Annotated Walk-Through of an Antibody Fv Design Against a Four Helix Bundle Protein

The target is a four helix bundle protein from Myroides, and the sequence shown may be only one of its domains.

Target sequence: MSFVSVYQRDAMLIKSLELKLTIYKLTLENFKEDHLGAIAKMREISGMISLYIGLGLKSQIEEDFVCYLDDISNCCMTLEKQILLCGQLGFLINEDIVSLLDLKNIIFDFVGKQLFESRTANYYRLLHYRFT

The binder is an antibody Fv, a heavy and a light variable domain, with each chain numbered sequentially from its first residue.

Starting design: VH: EVQLVESGGGLVQPGRSLRLSCAASGFNVDDNFMHWVRQVPGKGLEWVSGILEEYNFTGYVKSVKGRFTISRDNAKNSLYLQMNSLRAEDTALYYCVKSMTDDDGVYYFDSWGQGTLVTVSS VL: DIQMTQSPSTLSASVGDRVTITCRASQSVLNALAWYQQKPGKAPKFLIYKASTLYRGTPSRFSGSGDGTEFSLTISSLQPDDFATYYCLEVKTNPTTFGQGTKVEIK

This is the structural model for those sequences.
Amino acid sequence: MSFVSVYQRDAMLIKSLELKLTIYKLTLENFKEDHLGAIAKMREISGMISLYIGLGLKSQIEEDFVCYLDDISNCCMTLEKQILLCGQLGFLINEDIVSLLDLKNIIFDFVGKQLFESRTANYYRLLHYRFT
Amino acid sequence: EVQLVESGGGLVQPGRSLRLSCAASGFNVDDNFMHWVRQVPGKGLEWVSGILEEYNFTGYVKSVKGRFTISRDNAKNSLYLQMNSLRAEDTALYYCVKSMTDDDGVYYFDSWGQGTLVTVSS
Amino acid sequence: DIQMTQSPSTLSASVGDRVTITCRASQSVLNALAWYQQKPGKAPKFLIYKASTLYRGTPSRFSGSGDGTEFSLTISSLQPDDFATYYCLEVKTNPTTFGQGTKVEIK
């Protein structure tokens, strides 16, 4: 439907890489101390977001694209939980928690909008089929 | 029903040690973010230490770091606080505390024991 | 560390009054804020979490509001059981920090 559009999808990949690199930067010193738990999970999820955006960009089939959008949405929700946990454990200071959540929400809101538009378009296709 | 029963408090001289225990029932200590919170009689509340076994996390307030050690025993479903090099300012009622999580995975203190009194005095 | 400041320190009120207690954070804690009630000789009792969500068993006359740095606890019609000390707690960061408390006492 929308020409969301080479430019917006590329911008999301760039934003996801910014999120990933920011997480690595902000957790570099604490990773050595509580290395294999909450920080490692947070880093892993941020990498998965970038991976799924990249795979979605290469997708030629709308069904595959929608599946990647769902995967990205789920990763964003899980990442938020991990960011908040890392704050509660003292691995992120208050300002960094806010900054990371803001970055994540740029991606999350974009993906949510894309999912809504895709589902709305499919719903109207099904309605048209049913009443013809 | 969740229950937390603290023990091991008492009167001790500065520089000595105490070990506090907390017997838990109705939930597994290992599956929860567990804490010690203290309160000077007639005054406010201060978080002292927390343990979250899933992430191999232990944390301490600055004033007790290096002197106090939080631990747990899965077989006894119990939480412990080993308090070494006690000071007069450690005098307080010590509570064992359990957390719950909200929908966003954020932990909040939901269940408290009755507390065990530690008095550090010459 | 985040500092949590409650006001007022003491509040005198009568049964039936509407009571509001405030809590200020030195930095944003988003909505990661809880309220506790404590009576003398008893452990704190969990009232509200996530700034405004009532914990199960909390009477509906209690409500919480706020986001970021400014929070309040309101008791719409004070009951005899509500004379106690109230504490806010931020849970966003480590160490987690309590406010200094607000004592609600009979006028």

All structures and binding outcomes described here are computed estimates, and only experiments could confirm them.

The first round made one substitution, light L30F, in CDR-L1. It scored far below the parent, so the starting design stayed in place. In the parent, light Leu30 made only faint contact with target Leu84 and Leu101. With Phe30 the model no longer gave a placement of the complex that could be trusted, so there are no new contacts to compare. A plausible reason is size: the aromatic ring is bulkier than leucine and may not fit the space beside these residues.

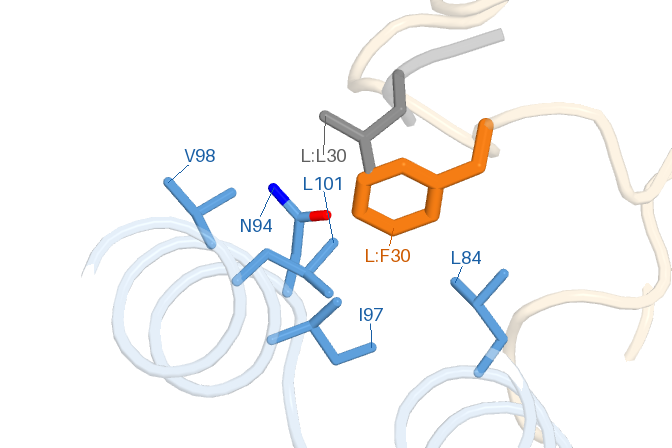
Close-up of light L30F, with the old side chain in gray, the new one in orange and target residues Leu84, Asn94, Ile97, Val98 and Leu101 in blue. Throughout, dashed lines are the polar contacts of just the one model drawn; the text follows the consensus of the predictions, so the two can differ.

The second round turned to CDR-L3 with light V91S. Predicted affinity decreased greatly, and the parent was kept. Light Val91 used its backbone to hydrogen bond with target Gln88. Serine has a backbone too, so the substitution did not remove that option outright, yet no reliable pose came back. The side chain did change character, from greasy to small and polar, and that loss of hydrophobic bulk may be what the loop could not absorb.

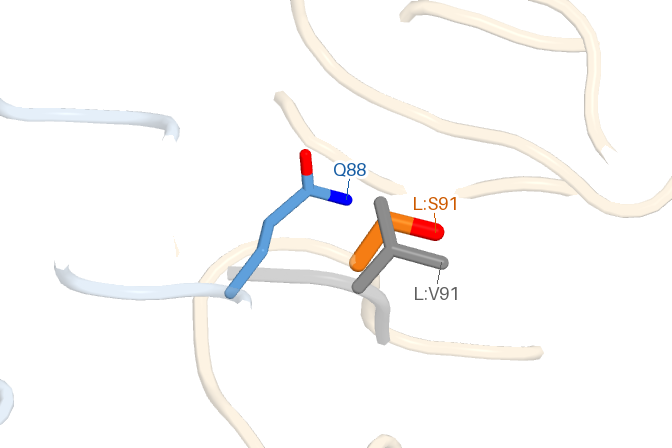
Close-up of light V91S, with the variant laid onto the earlier design's pose and target residue Gln88 drawn.

Round three went back to light position 30, this time with L30T. The modelled interaction became much weaker, and the parent again stood. Leu30 had its same light touch on target Leu84 and Leu101, and the threonine version could not be placed with confidence. Threonine is smaller and more polar than leucine, so it probably offers less to these greasy neighbors. Set beside L30F, the result suggests that this position is sensitive to change in either direction, toward more bulk or toward less.

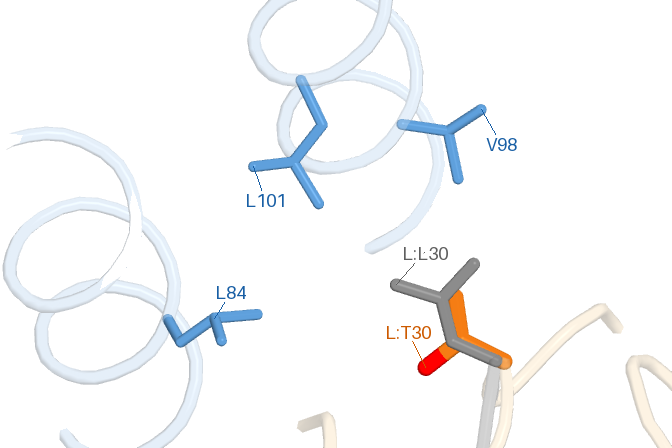
Close-up of light L30T, with the variant laid onto the earlier design's pose and target residues Leu84, Val98 and Leu101 drawn.

In the fourth round the substitution was light T93Y, in CDR-L3. By the score it was far inferior to the parent, which remained unchanged. Light Thr93 had rested against target Asn94. Tyrosine is much larger, and the complex carrying it had no dependable predicted arrangement. The likeliest explanation is crowding, since a compact side chain was exchanged for a long aromatic one at a close contact.

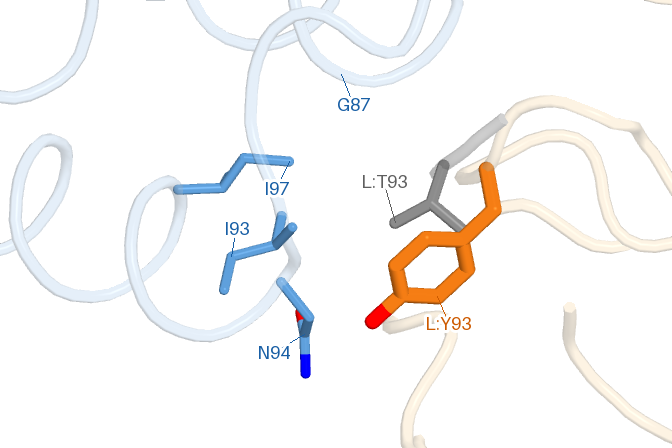
Close-up of light T93Y, with target residues Gly87, Ile93, Asn94 and Ile97 drawn.

Round five tested heavy L52M, in CDR-H2. Predicted binding was badly reduced, and the parent carried on. Heavy Leu52 only grazed target Leu85 and Leu89, and methionine is also hydrophobic and of similar size. Even so, the model lost its confident view of the complex. The contacts do not explain so large a drop from so mild an exchange.

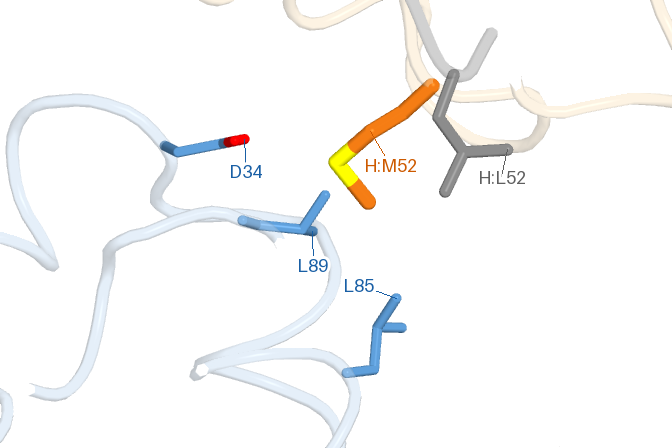
Close-up of heavy L52M, with the variant laid onto the earlier design's pose and target residues Asp34, Leu85 and Leu89 drawn.

The sixth round combined two substitutions, heavy F33V in CDR-H1 and light N94D in CDR-L3. Together they scored far below the parent, and neither was kept. Heavy Phe33 had packed against target Leu89. Light Asn94 had paired backbone to backbone with target Gly87 while its side chain lay on Leu89 and Gly90. No trustworthy pose emerged for the pair. Valine lacks the aromatic ring and aspartate brings a negative charge, so either could have contributed, but this round cannot tell them apart.

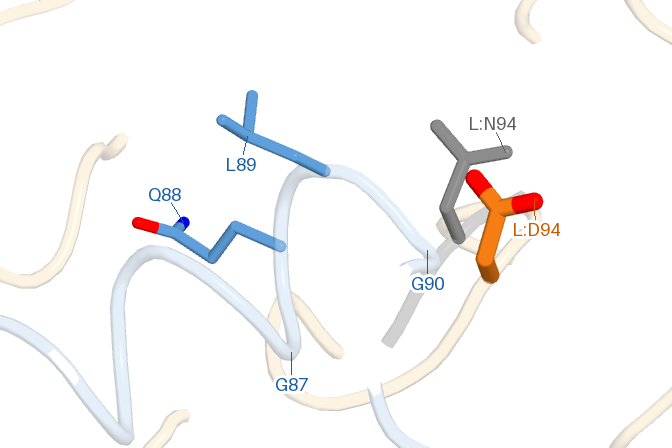
Close-up of light N94D, with the variant laid onto the earlier design's pose and target residues Gly87, Gln88, Leu89 and Gly90 drawn.

Round seven made the single substitution light K92T, in CDR-L3. Predicted affinity increased, and this design became the new parent. Lys92 had paired backbone to backbone with target Gln88, hydrogen bonded to Asn94, and packed on Asn94 and Ile97. Thr92 kept only the backbone pairing. Elsewhere, heavy Tyr55 gained packing on target Leu89 and light Thr93 gained packing on Ile93, while light Gln27 lost its hydrogen bond to Asn94 and light Asn94 no longer packed on Leu89 or Gly90. Counting contacts would not have predicted the gain. One possibility is that a shorter, uncharged side chain is easier to accommodate here than a long, charged lysine.

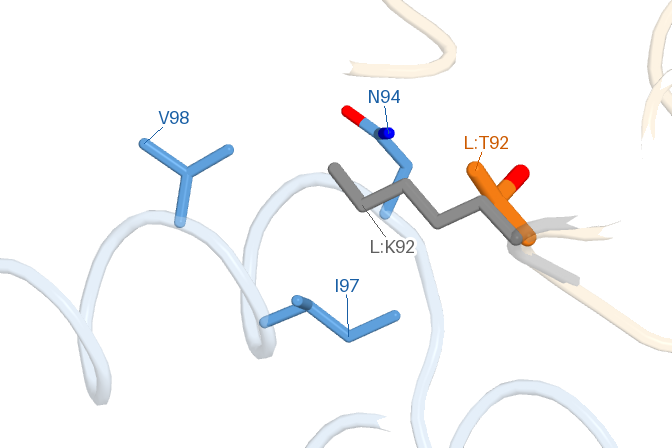
Close-up of light K92T, with target residues Asn94, Ile97 and Val98 drawn.

Round eight, built on the Thr92 parent, introduced heavy D103A in CDR-H3. The modelled interaction got weaker, though without the collapse seen in several earlier rounds, and the substitution was dropped. Heavy Asp103 was only marginally in touch with target Lys81, and Ala103 stayed just as marginal. The contact is therefore nearly the same, but the charge is not: aspartate may have offered a mild attraction to the positively charged lysine that alanine cannot.

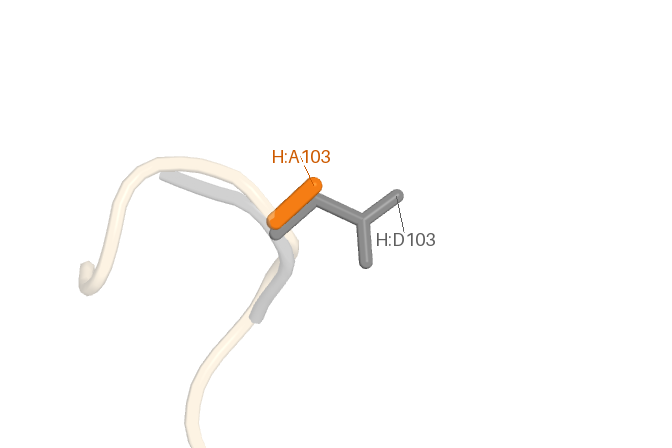
Close-up of heavy D103A, where no target residue is close enough to be drawn.

The ninth round tried heavy F57Q, in CDR-H2. Predicted binding was essentially unchanged, and the parent was retained. Phe57 had packed on target Leu89; Gln57 still did, and reached Phe91 as well. Around it, heavy Phe33 moved its packing from Leu89 to Gln88, and heavy Leu52 picked up Leu89. Glutamine is long enough to keep touching the same surface, which may be why giving up the aromatic ring cost so little.

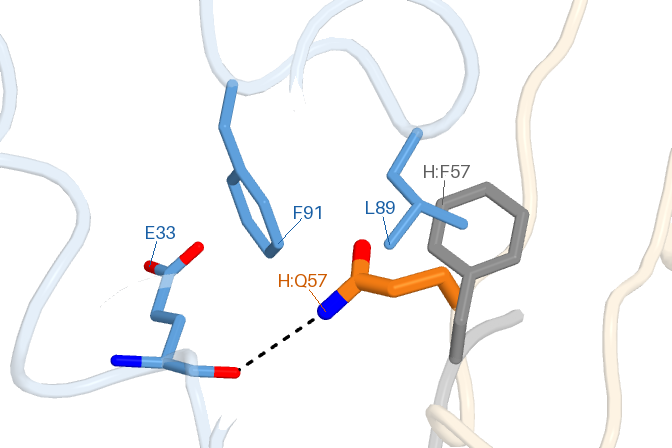
Close-up of heavy F57Q, with target residues Glu33, Leu89 and Phe91 drawn.

Round ten paired heavy Y107E, in CDR-H3, with light T92I, in CDR-L3. The double variant was far inferior by the score, and the parent held. Heavy Tyr107 had packed on target Gln88 and hydrogen bonded to it through its backbone, while light Thr92 had its backbone pairing with the same residue. Both substitutions thus fell around Gln88, and the model could not settle on a pose. Replacing an aromatic ring with a negative charge is the more drastic chemical change, but the two effects were not separated.

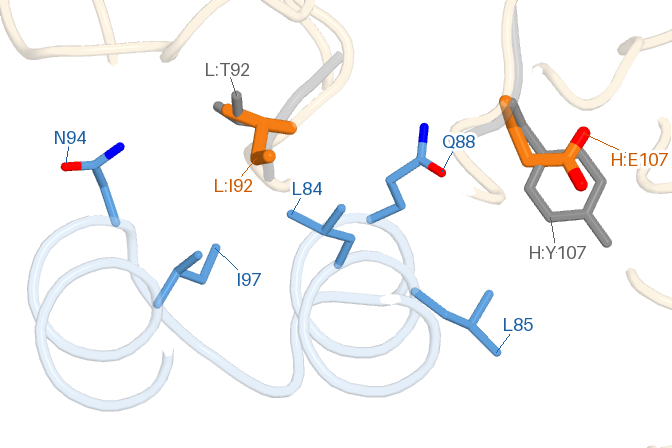
Close-up of light T92I and heavy Y107E, with the variant laid onto the earlier design's pose and target residues Leu84, Leu85, Gln88, Asn94 and Ile97 drawn.

Round eleven brought two light-chain substitutions, S28A in CDR-L1 and N94R in CDR-L3. Predicted affinity decreased plainly, and neither was carried forward. Ala28 preserved the backbone hydrogen bond to target Asn94 that Ser28 had made. Arg94, in contrast, packed on Gly90 but lost the backbone pairing with Gly87. Nearby, the side chain of light Thr93 formed new hydrogen bonds to the backbones of Gly87 and Leu92 and gave up its packing on Ile93. The lost pairing with Gly87 may account for the decline, perhaps because arginine is so much larger than asparagine, although the round does not isolate either substitution.

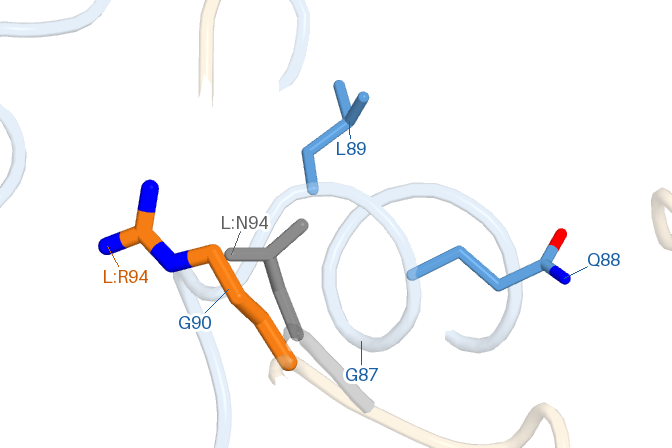
Close-up of light N94R, with target residues Gly87, Gln88, Leu89 and Gly90 drawn.

The twelfth round joined heavy Y55N, in CDR-H2, to light N94E, in CDR-L3. The combination scored far below the parent, which stayed as it was. Heavy Tyr55 had packed on target Ala38, Leu85 and Leu89, and light Asn94 had kept its backbone pairing with Gly87. The variant had no pose worth reading in detail. Asparagine is small and polar where tyrosine had covered three hydrophobic residues, a likely source of trouble, but Glu94 added a charge at the same time and may share the blame.

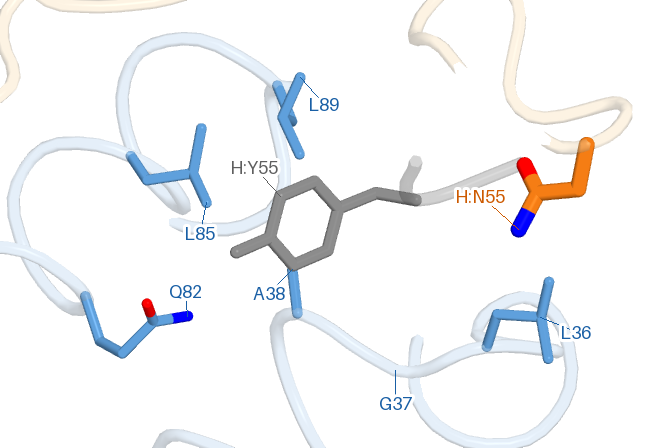
Close-up of heavy Y55N, with the variant laid onto the earlier design's pose and target residues Leu36, Gly37, Ala38, Gln82, Leu85 and Leu89 drawn.

Round thirteen coupled heavy Y107Q, in CDR-H3, with light T93F, in CDR-L3. Predicted binding was severely reduced, and the parent was left alone. Tyr107 still had its packing and backbone hydrogen bond at target Gln88, and Thr93 packed on Ile93 and Asn94. The new pair left the model without a firm arrangement. Phe93, like Tyr93 before it, puts a large ring where a small side chain had fitted, so crowding may again be involved; how much the loss of Tyr107 mattered is unknown.

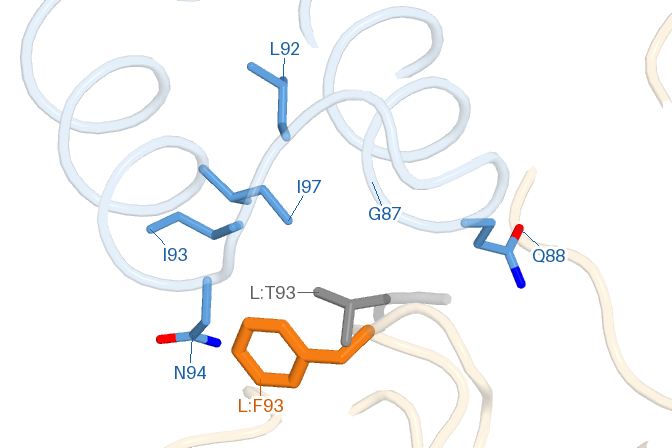
Close-up of light T93F, with the variant laid onto the earlier design's pose and target residues Gly87, Gln88, Leu92, Ile93, Asn94 and Ile97 drawn.

In round fourteen, light N94S was made by itself in CDR-L3. It was superior to the parent by the score and replaced it. The recorded contact did not change: Ser94 paired backbone to backbone with target Gly87, just as Asn94 had. The gain must therefore come from something the contact does not show. Serine is smaller than asparagine and still uncharged, so it may simply sit more comfortably while leaving the pairing intact.

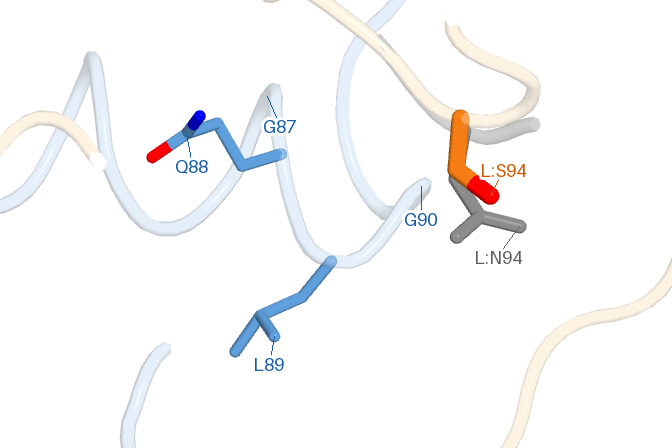
Close-up of light N94S, with target residues Gly87, Gln88, Leu89 and Gly90 drawn.

Round fifteen, now on the Ser94 parent, substituted heavy Y55I in CDR-H2. The modelled interaction became weaker, and Tyr55 was retained. Tyrosine had packed on target Ala38, Leu85 and Leu89; isoleucine held on to Leu89 alone. Since both side chains can make hydrophobic contact, the probable difference is reach: isoleucine is smaller and covers less of this surface.

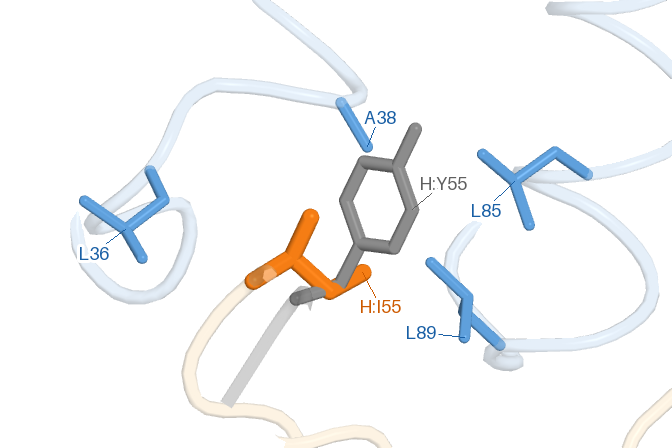
Close-up of heavy Y55I, with target residues Leu36, Ala38, Leu85 and Leu89 drawn.

Round sixteen combined light Q27T, in CDR-L1, with light T93V, in CDR-L3. Predicted binding was improved, and both substitutions were carried forward. Gln27 had been at the edge of contact with target Asn94 and Glu95, whereas Thr27 packed on Asn94. Val93 kept the packing of Thr93 on Gly87, Ile93 and Asn94 but gave up its hydrogen bond to Asn94. Valine is close to threonine in size and more hydrophobic, which may suit the contact with Ile93, though the gain cannot be assigned to one substitution or the other.

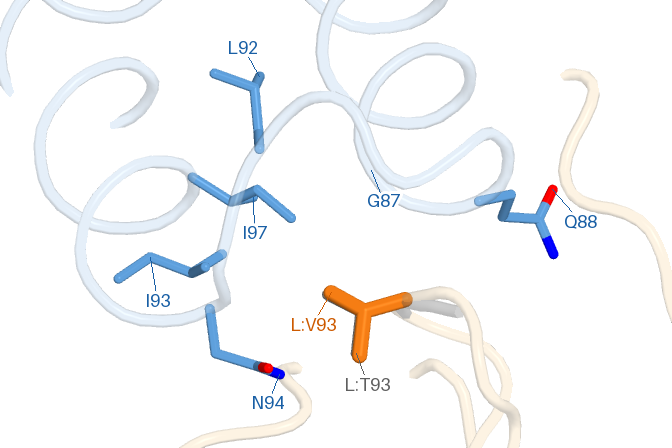
Close-up of light T93V, with target residues Gly87, Gln88, Leu92, Ile93, Asn94 and Ile97 drawn.

That design is the overall best, predicted to bind far better than the start. It carries four light-chain substitutions, Q27T, K92T, T93V and N94S, on an unchanged heavy chain.

Final design: VH: EVQLVESGGGLVQPGRSLRLSCAASGFNVDDNFMHWVRQVPGKGLEWVSGILEEYNFTGYVKSVKGRFTISRDNAKNSLYLQMNSLRAEDTALYYCVKSMTDDDGVYYFDSWGQGTLVTVSS VL: DIQMTQSPSTLSASVGDRVTITCRASTSVLNALAWYQQKPGKAPKFLIYKASTLYRGTPSRFSGSGDGTEFSLTISSLQPDDFATYYCLEVTVSPTTFGQGTKVEIK

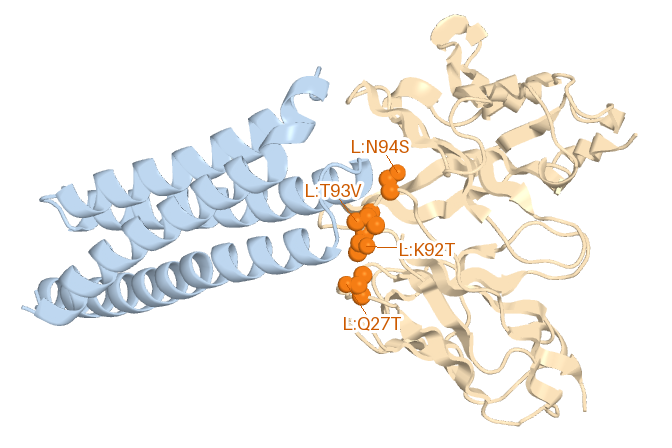
The whole final complex, with the target in pale blue, the binder in pale orange and the side chains that differ from the start as orange spheres.

Taken together, the predictions favor a binder that covers the target's hydrophobic surface around Leu84, Leu85, Leu89 and Leu101 while pairing closely with Gly87, Gln88 and Asn94. On the heavy chain, position 55 wants a broad aromatic side chain, since isoleucine alone weakened the prediction. Tyr107 appears worth keeping, although both of its replacements were tested alongside other substitutions. Leu52 tolerated not even methionine, for reasons unclear, while position 57 accepted glutamine without loss. Asp103 is better left acidic. Asp104 lies near target Glu80, a pairing of like charges that no round tested.

On the light chain, the predictions favor leucine at position 30 and valine at 91. Position 92 did better with threonine than with lysine; isoleucine there was tried only beside a heavy-chain substitution, so its own effect is open. Position 93 calls for something compact, such as threonine or valine, and large rings are best avoided: tyrosine failed in the model alone, and phenylalanine did so in company. Position 94 favors small, uncharged serine, which keeps the backbone pairing with Gly87. Charged residues there look unpromising, but aspartate, arginine and glutamate each came with a second substitution, so that advice remains tentative. Threonine at 27 is likewise supported only in combination with Val93.